Biochemist: The target is a bacterial inorganic diphosphatase, with this sequence: MSSLAENYLGKNVDLIIDRSLGSKHPKHSFIYEVNYGYVPNTVSGDGEELDAYFLGADKPLKKASGQCIAIIHRLDDDDDKLVVISKNIKDFTDKEIKKLTDFQEKFFKSVIIRKSN

The starting minibinder is: SMSLRDQLPKIGIQIDNLTRAWKRAVAEGSAAAARLKRRIIRLKRLENRVEPLYIAEQRRLGLQ

Computed backbone of the complex, before any changes:
């Protein structure tokens, strides 16, 4: 339930983008429809950095910075992805987030978590 | 009760995510690299088991 990812809700984060917008997944035929990457130096112990979708850019990127507005929590993978948005964008609705990330999330059972209070 | 068709992409995505993390752990000299590699190997074994079952099901249904 509670996770490391929840600490980032509402925070600005820096991302390294290793699956840029328009790139192909290395093992499957789907295309990354948004920039995708990870938050460097976020986890020790288990060795997994937090992955993130970066929304609101129309170009492939190598790095990005923005506000974490949501978490995609995968119920069937026990994994969290941050949803980080371009500084030019105020927000995205849950429906918009689902649409933009469905190219990958459609294979999992996920819920969107927002900052409470 | 996910279909065989959906299980293969899911396993592949999980392997890729772990491989990305494993590469970073190796580059940093992190002790986590060995643990991540073991998880990748476990998932690759699962992938090897599921793929033939998926192919056999496709042949049974005439969808090849």
């Amino acid at each position: 339930m509670s996770s490391l990812a929840e600490n980032y809700l509402g925070k600005n984060v820096d991302l390294i983008i290793d699956r840029s917008l328009g790139s192909k997944h290395p093992k499957h035929s789907f295309i990354y429809e948004v920039n995708y990457g990870y938050v460097p130096n976020t986890v020790s112990g288990d060795g997994e950095e937090l992955d993130a979708y970066f929304l609101g850019a129309d170009k492939p990127l190598k790095k990005a910075s923005g506000q974490c507005i949501a978490i995609i929590h995968r119920l069937d993978d026990d994994d969290d992805k941050l949803v980080v948005i371009s500084k030019n964008i105020k927000d995205f609705t849950d429906k918009e987030i689902k649409k933009l990330t469905d190219f990958q999330e459609k294979f999992f059972k996920s819920v969107i978590i927002r900052k409470s209070n | 009760s996910m279909s065989l068709r959906d299980q293969l992409p899911k396993i592949g995505i999980q392997i890729d995510n772990l491989t990305r993390a494993w590469k970073r752990a190796v580059a940093e000299g992190s002790a986590a690299a060995a643990r991540l590699k073991r998880r990748i190997i476990r998932l690759k074994r699962l992938e090897n088991r599921v793929e033939p079952l998926y192919i056999a099901e496709q042949r049974r249904l005439g969808l090849q």

Structural biologist: All the structures and effects on binding we discuss are computed predictions, not measurements.

Biochemist: The first candidate is N17S, in the binder's first helix. How does it fare?

Structural biologist: It ranks about level with the starting design, which remains the incumbent. Asn17 only grazes the target's Tyr36, Asp51, Arg74 and Lys81, while the shorter serine hydrogen-bonds to target Glu48. Elsewhere in the binder, Leu18 replaces Leu36 against that glutamate, and Arg39 meets target Asp46. The contacts shift without an evident net benefit.

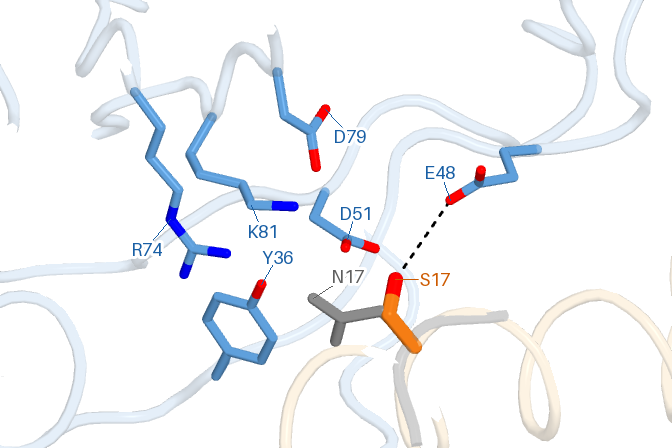
N17S near target Tyr36, Glu48, Asp51, Arg74 and Lys81, with the old side chain gray, the new one orange and target residues blue. Only one of the repeated predictions is pictured each time, with dashes for its possible hydrogen bonds; the text counts only contacts that most of the models share.

Biochemist: What about R24T, further along that helix?

Structural biologist: That candidate ranks lower. The binder's Arg24 forms salt bridges with the target's Asp18 and Glu49 and lies against its Tyr38. Threonine is short and neutral, so losing those charge pairs is the likely cost, though its own placement is too uncertain to describe.

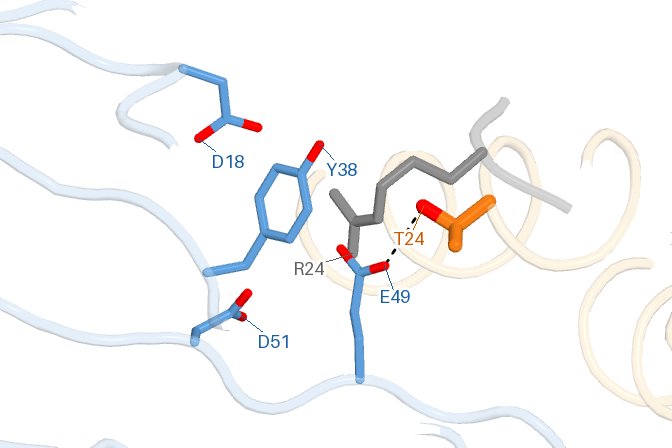
R24T with target Asp18, Tyr38, Glu49 and Asp51.

Biochemist: And E28R, also in the first helix?

Structural biologist: It is expected to be a stronger binder and becomes the incumbent. The binder's Glu28 holds a negative charge close to the target's Glu49. Arginine turns that into a salt bridge and also hydrogen-bonds to the backbone of target Gly47, against which binder Ala32 now settles. Exchanging repulsion for attraction plausibly explains the gain.

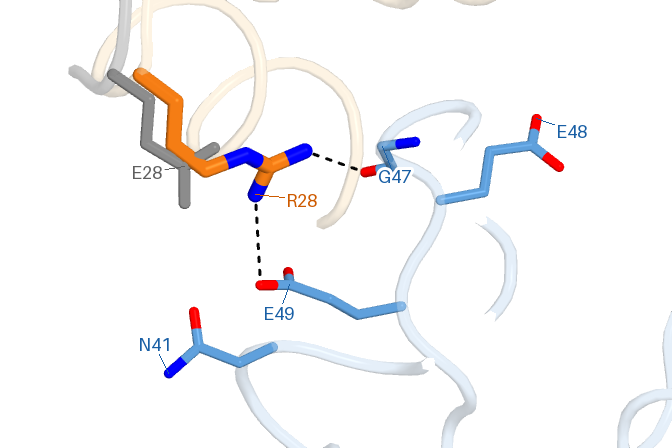
E28R with target Gly47, Glu48 and Glu49.

Biochemist: With Arg28 carried forward, what does Q14M do in the first helix?

Structural biologist: The ranking hardly moves, so Gln14 stays. The glutamine rests against the target's Asp77 and Phe108 and hydrogen-bonds to the aspartate. Methionine touches both but gives up the hydrogen bond, which suggests that this bond is dispensable when a side chain of similar size fills the space.

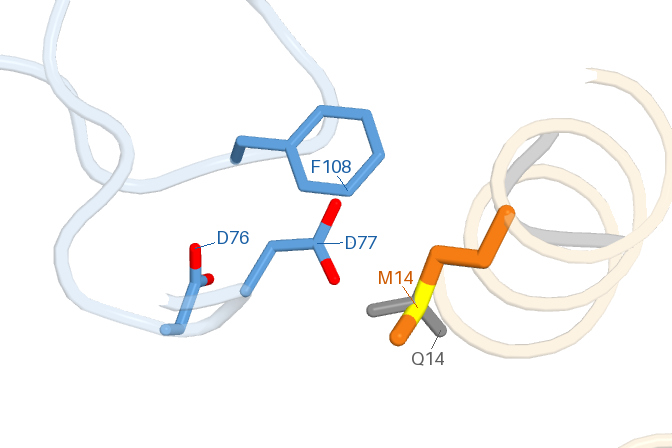
Q14M with target Asp76, Asp77 and Phe108.

Biochemist: How does E47R, in the second helix, compare?

Structural biologist: It comes out about even and is not kept. The binder's Glu47 has a salt bridge to the target's Lys27. Arginine cannot pair with another positive residue and finds no lasting partner on the target, so that bridge appears to contribute little.

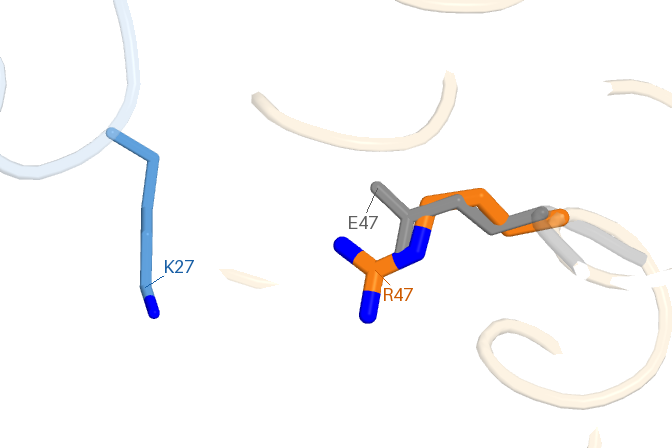
E47R with target Lys27.

Biochemist: And E47I at the same position?

Structural biologist: Again the rank is essentially unchanged, and Glu47 stays. Isoleucine also loses the bridge to target Lys27 and makes no consistent contact, while binder Lys10 picks up packing against target Asp76. With both a positive and a hydrophobic replacement tolerated, this position looks permissive.

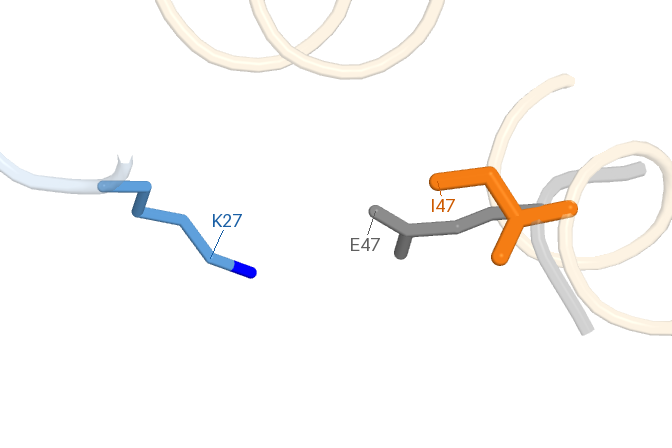
E47I with target Lys27.

Biochemist: What happens with R20G, in the first helix?

Structural biologist: A weaker binder is expected. The binder's Arg20 bridges to the target's Asp18 and Asp51, lies against its Arg19 and Tyr36, and hydrogen-bonds to the backbone of its Gly37. Glycine has no side chain to do any of this. Those interactions seem to outweigh any repulsion between the two nearby arginines.

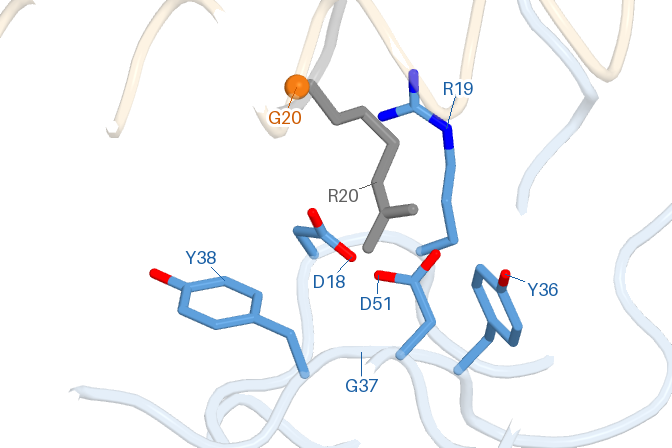
R20G with target Asp18, Arg19, Tyr36, Gly37 and Asp51.

Biochemist: What about R20T?

Structural biologist: It ranks far lower than the incumbent, so Arg20 stays. Threonine only brushes the target's Asp18 and Arg19, and the salt bridges and backbone hydrogen bond are gone. Losing that network probably hurts both replacements, but the contacts do not explain why threonine suffers more than glycine.

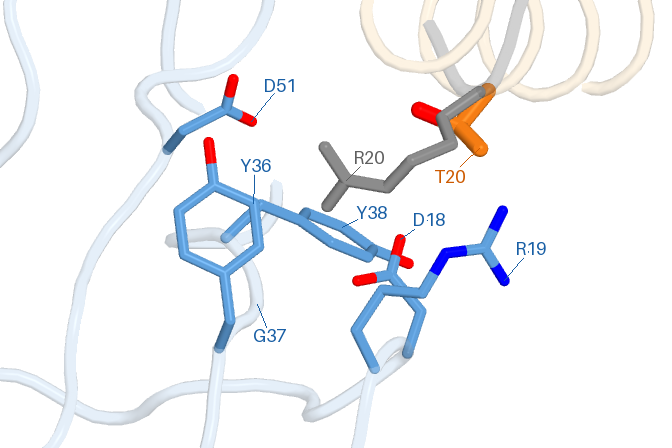
R20T with target Asp18, Arg19, Tyr36, Gly37 and Asp51.

Biochemist: Back at binder position 24, how does R24P do?

Structural biologist: This one ranks lower. Proline touches the target's Glu49, but cannot form salt bridges with it or with target Asp18, and the contact with target Tyr38 disappears. Proline can also strain a helix, although the missing charge is an explanation it shares with threonine here.

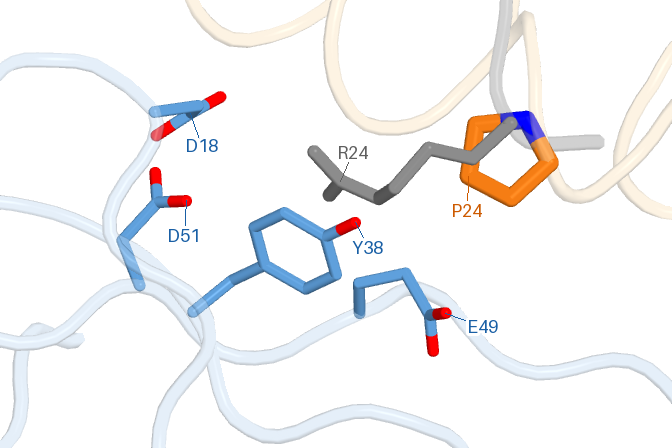
R24P with target Asp18, Tyr38, Glu49 and Asp51.

Biochemist: And A32R, in the second helix?

Structural biologist: There is no appreciable change in rank, and Ala32 is retained. Both side chains sit against the target's Gly47. The arginine gains no salt bridge, so adding positive charge near an acidic loop is apparently not enough without a partner to pair with.

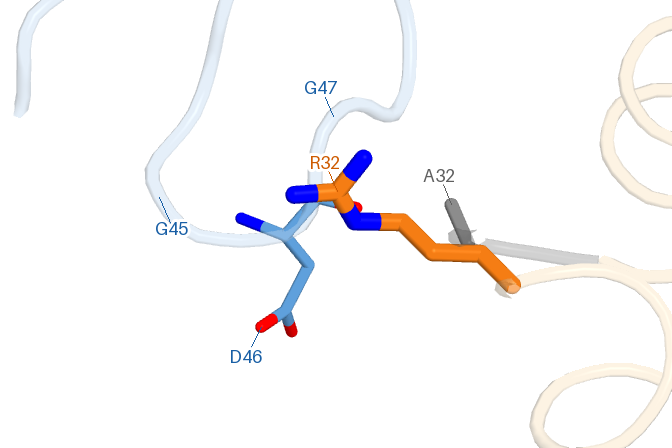
A32R with target Gly45, Asp46 and Gly47.

Biochemist: Where does R24I land?

Structural biologist: It is expected to be a much weaker binder. Isoleucine lies against the target's Tyr38 and Glu49, but both salt bridges are lost. Binder Gln14 also stops packing against target Asp77, and binder Ala32 leaves target Gly47. Hydrophobic contact seems a poor substitute for the arginine's charged tip.

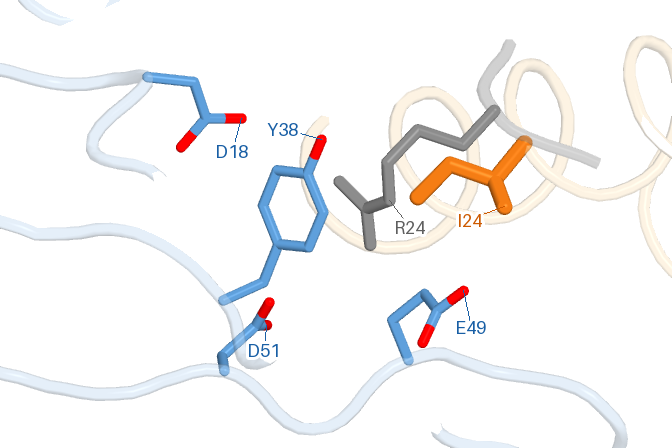
R24I with target Asp18, Tyr38, Glu49 and Asp51.

Biochemist: What does R35H do in the second helix?

Structural biologist: It roughly ties with the incumbent and is not adopted. In the incumbent, Arg35 only skims the target's Asp46, and histidine does likewise. Binder Ala21 gains a contact with target Glu48, while binder Ala32 loses its contact with target Gly47. An arginine so loosely engaged presumably has little to lose.

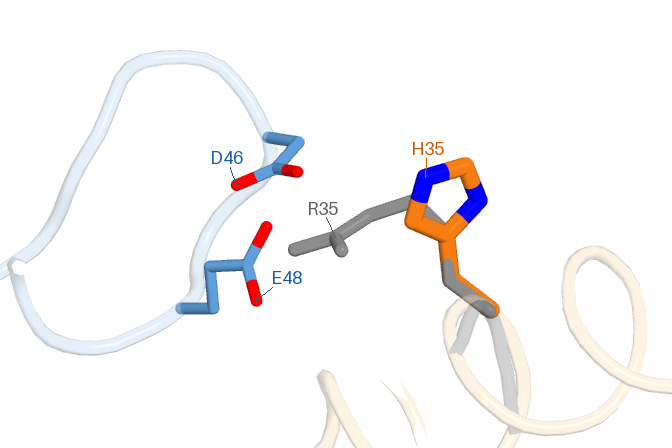
R35H with target Asp46 and Glu48.

Biochemist: How about R24M?

Structural biologist: The candidate ranks far lower, and Arg24 stays. Methionine is long and flexible enough to reach the target's Tyr38 and Glu49, but it is uncharged, and binder Ala32 again loses target Gly47. All four replacements lack the bridges to target Asp18 and Glu49, which points to charge pairing as the requirement. Why methionine and isoleucine cost more than threonine and proline is not clear from the contacts.

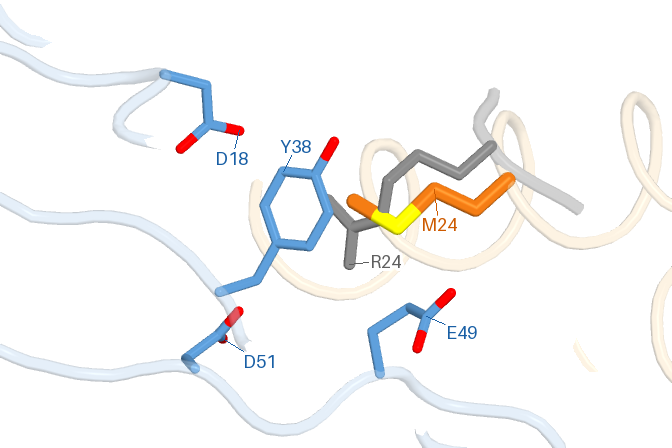
R24M with target Asp18, Tyr38, Glu49 and Asp51.

Biochemist: What happens with P9I, early in the first helix?

Structural biologist: It ranks far higher and becomes the incumbent. Like the proline, Ile9 sits against the target's His28 and Phe107, but now the binder's Asp6 and Lys10 also meet Phe107. A larger hydrophobic side chain may cover these rings better, and removing proline restores a backbone amide hydrogen that could steady the helix. This edit cannot separate those two explanations.

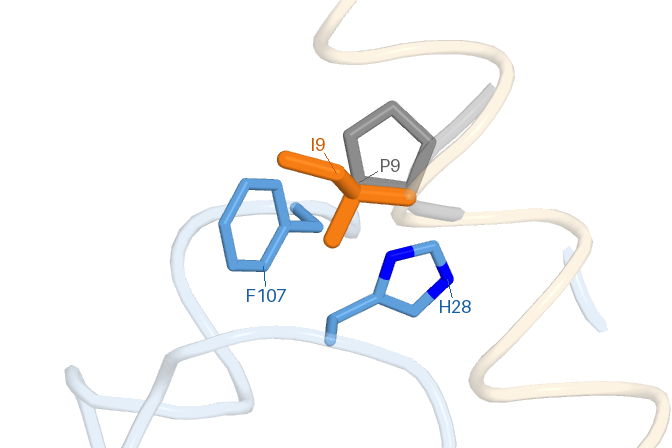
P9I with target His28 and Phe107.

Biochemist: With Ile9 and Arg28 both in the binder, what about A34P in the second helix?

Structural biologist: Predicted binding is about the same, so Ala34 stays. Neither residue makes a persistent contact with the target. Proline is usually unwelcome within a helix, and the contacts do not tell us why it is tolerated here, beyond its lying outside the interface.

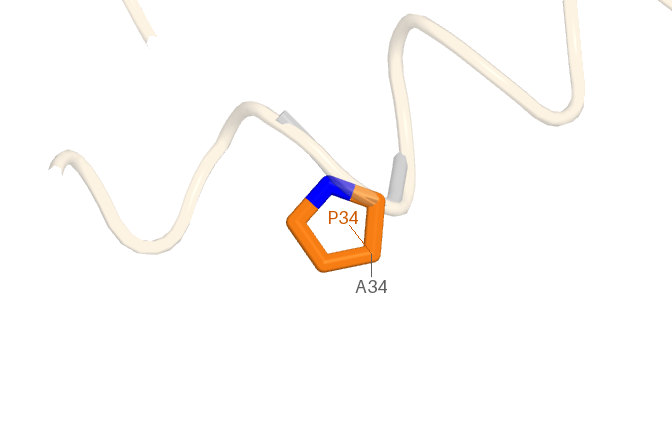
A34P, with no target residue close enough to be drawn.

Biochemist: How does N17S fare on this incumbent?

Structural biologist: It again ranks about level and is left out. Asn17 has only glancing contacts with the target's Tyr36, Asp51, Arg74, Lys81 and Gln104. This time serine hydrogen-bonds to target Asp51 instead of Glu48. In neither setting does the new hydrogen bond bring a clear advantage.

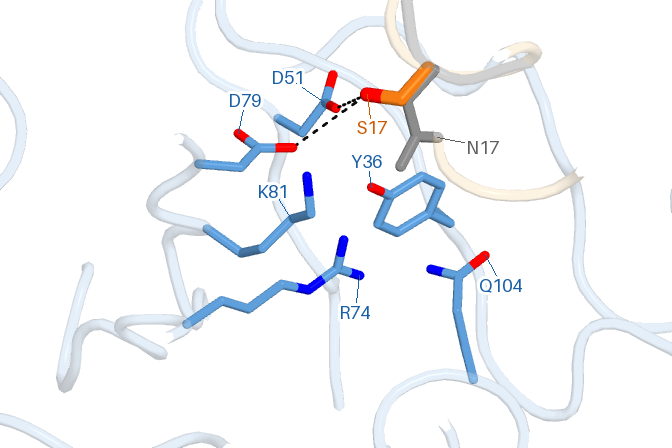
N17S with target Tyr36, Asp51, Arg74, Lys81 and Gln104.

Biochemist: And Q14M on this incumbent?

Structural biologist: The two rank much alike, so Gln14 is retained. Methionine still rests on the target's Asp77 and Phe108 without the hydrogen bond. The binder's Arg28 and Ala32 also lose their contacts with target Gly47. That hints that the benefit of E28R owes more to its charge pairing with target Glu49 than to the backbone hydrogen bond.

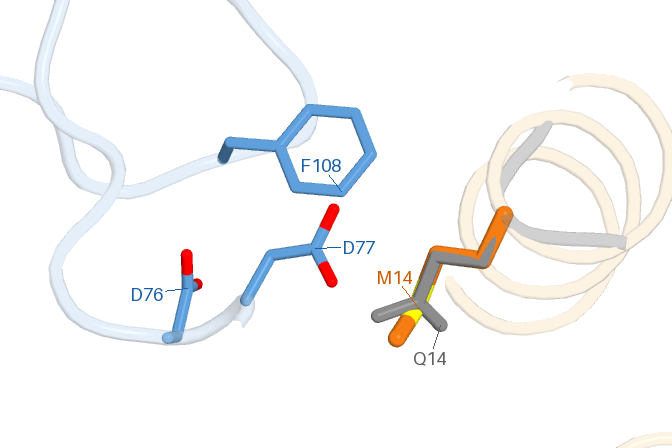
Q14M with target Asp76, Asp77 and Phe108.

Biochemist: Which design is best overall?

Structural biologist: The one carrying E28R and P9I. It ranks far higher than the start, and its interface is predicted with confidence. Its sequence is: SMSLRDQLIKIGIQIDNLTRAWKRAVARGSAAAARLKRRIIRLKRLENRVEPLYIAEQRRLGLQ

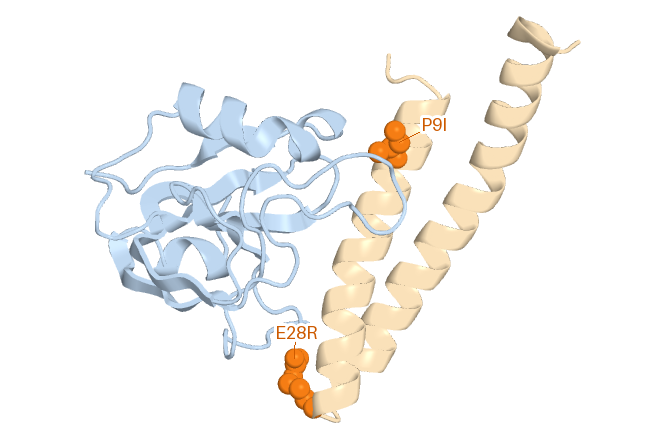
The whole final complex, with the target pale blue, the binder pale orange and the side chains changed by P9I and E28R as orange spheres.

Biochemist: So what does this target want from a binder?

Structural biologist: The predictions favor a first helix that is hydrophobic where it faces the target's aromatic residues and positive where it faces the acidic ones. Binder position 9 prefers isoleucine to proline against target His28 and Phe107. Beside it, Ile13 contacts the target's Phe30, Phe107 and Phe108, though no edit tests its importance.

Further along, they favor arginine at binder positions 20, 24 and 28. Arg20 pairs with target Asp18 and Asp51, Arg24 with target Asp18 and Glu49, and Arg28 with that same glutamate. They disfavor a negative charge at 28 and every neutral replacement tried at 20 or 24, even those that preserve packing. Binder positions 14, 17, 32, 34, 35 and 47 accept the edits tried with little effect, so an extra hydrogen bond or positive charge is not automatically a gain. Positive charge appears to help where a long side chain brings it directly to a target carboxylate.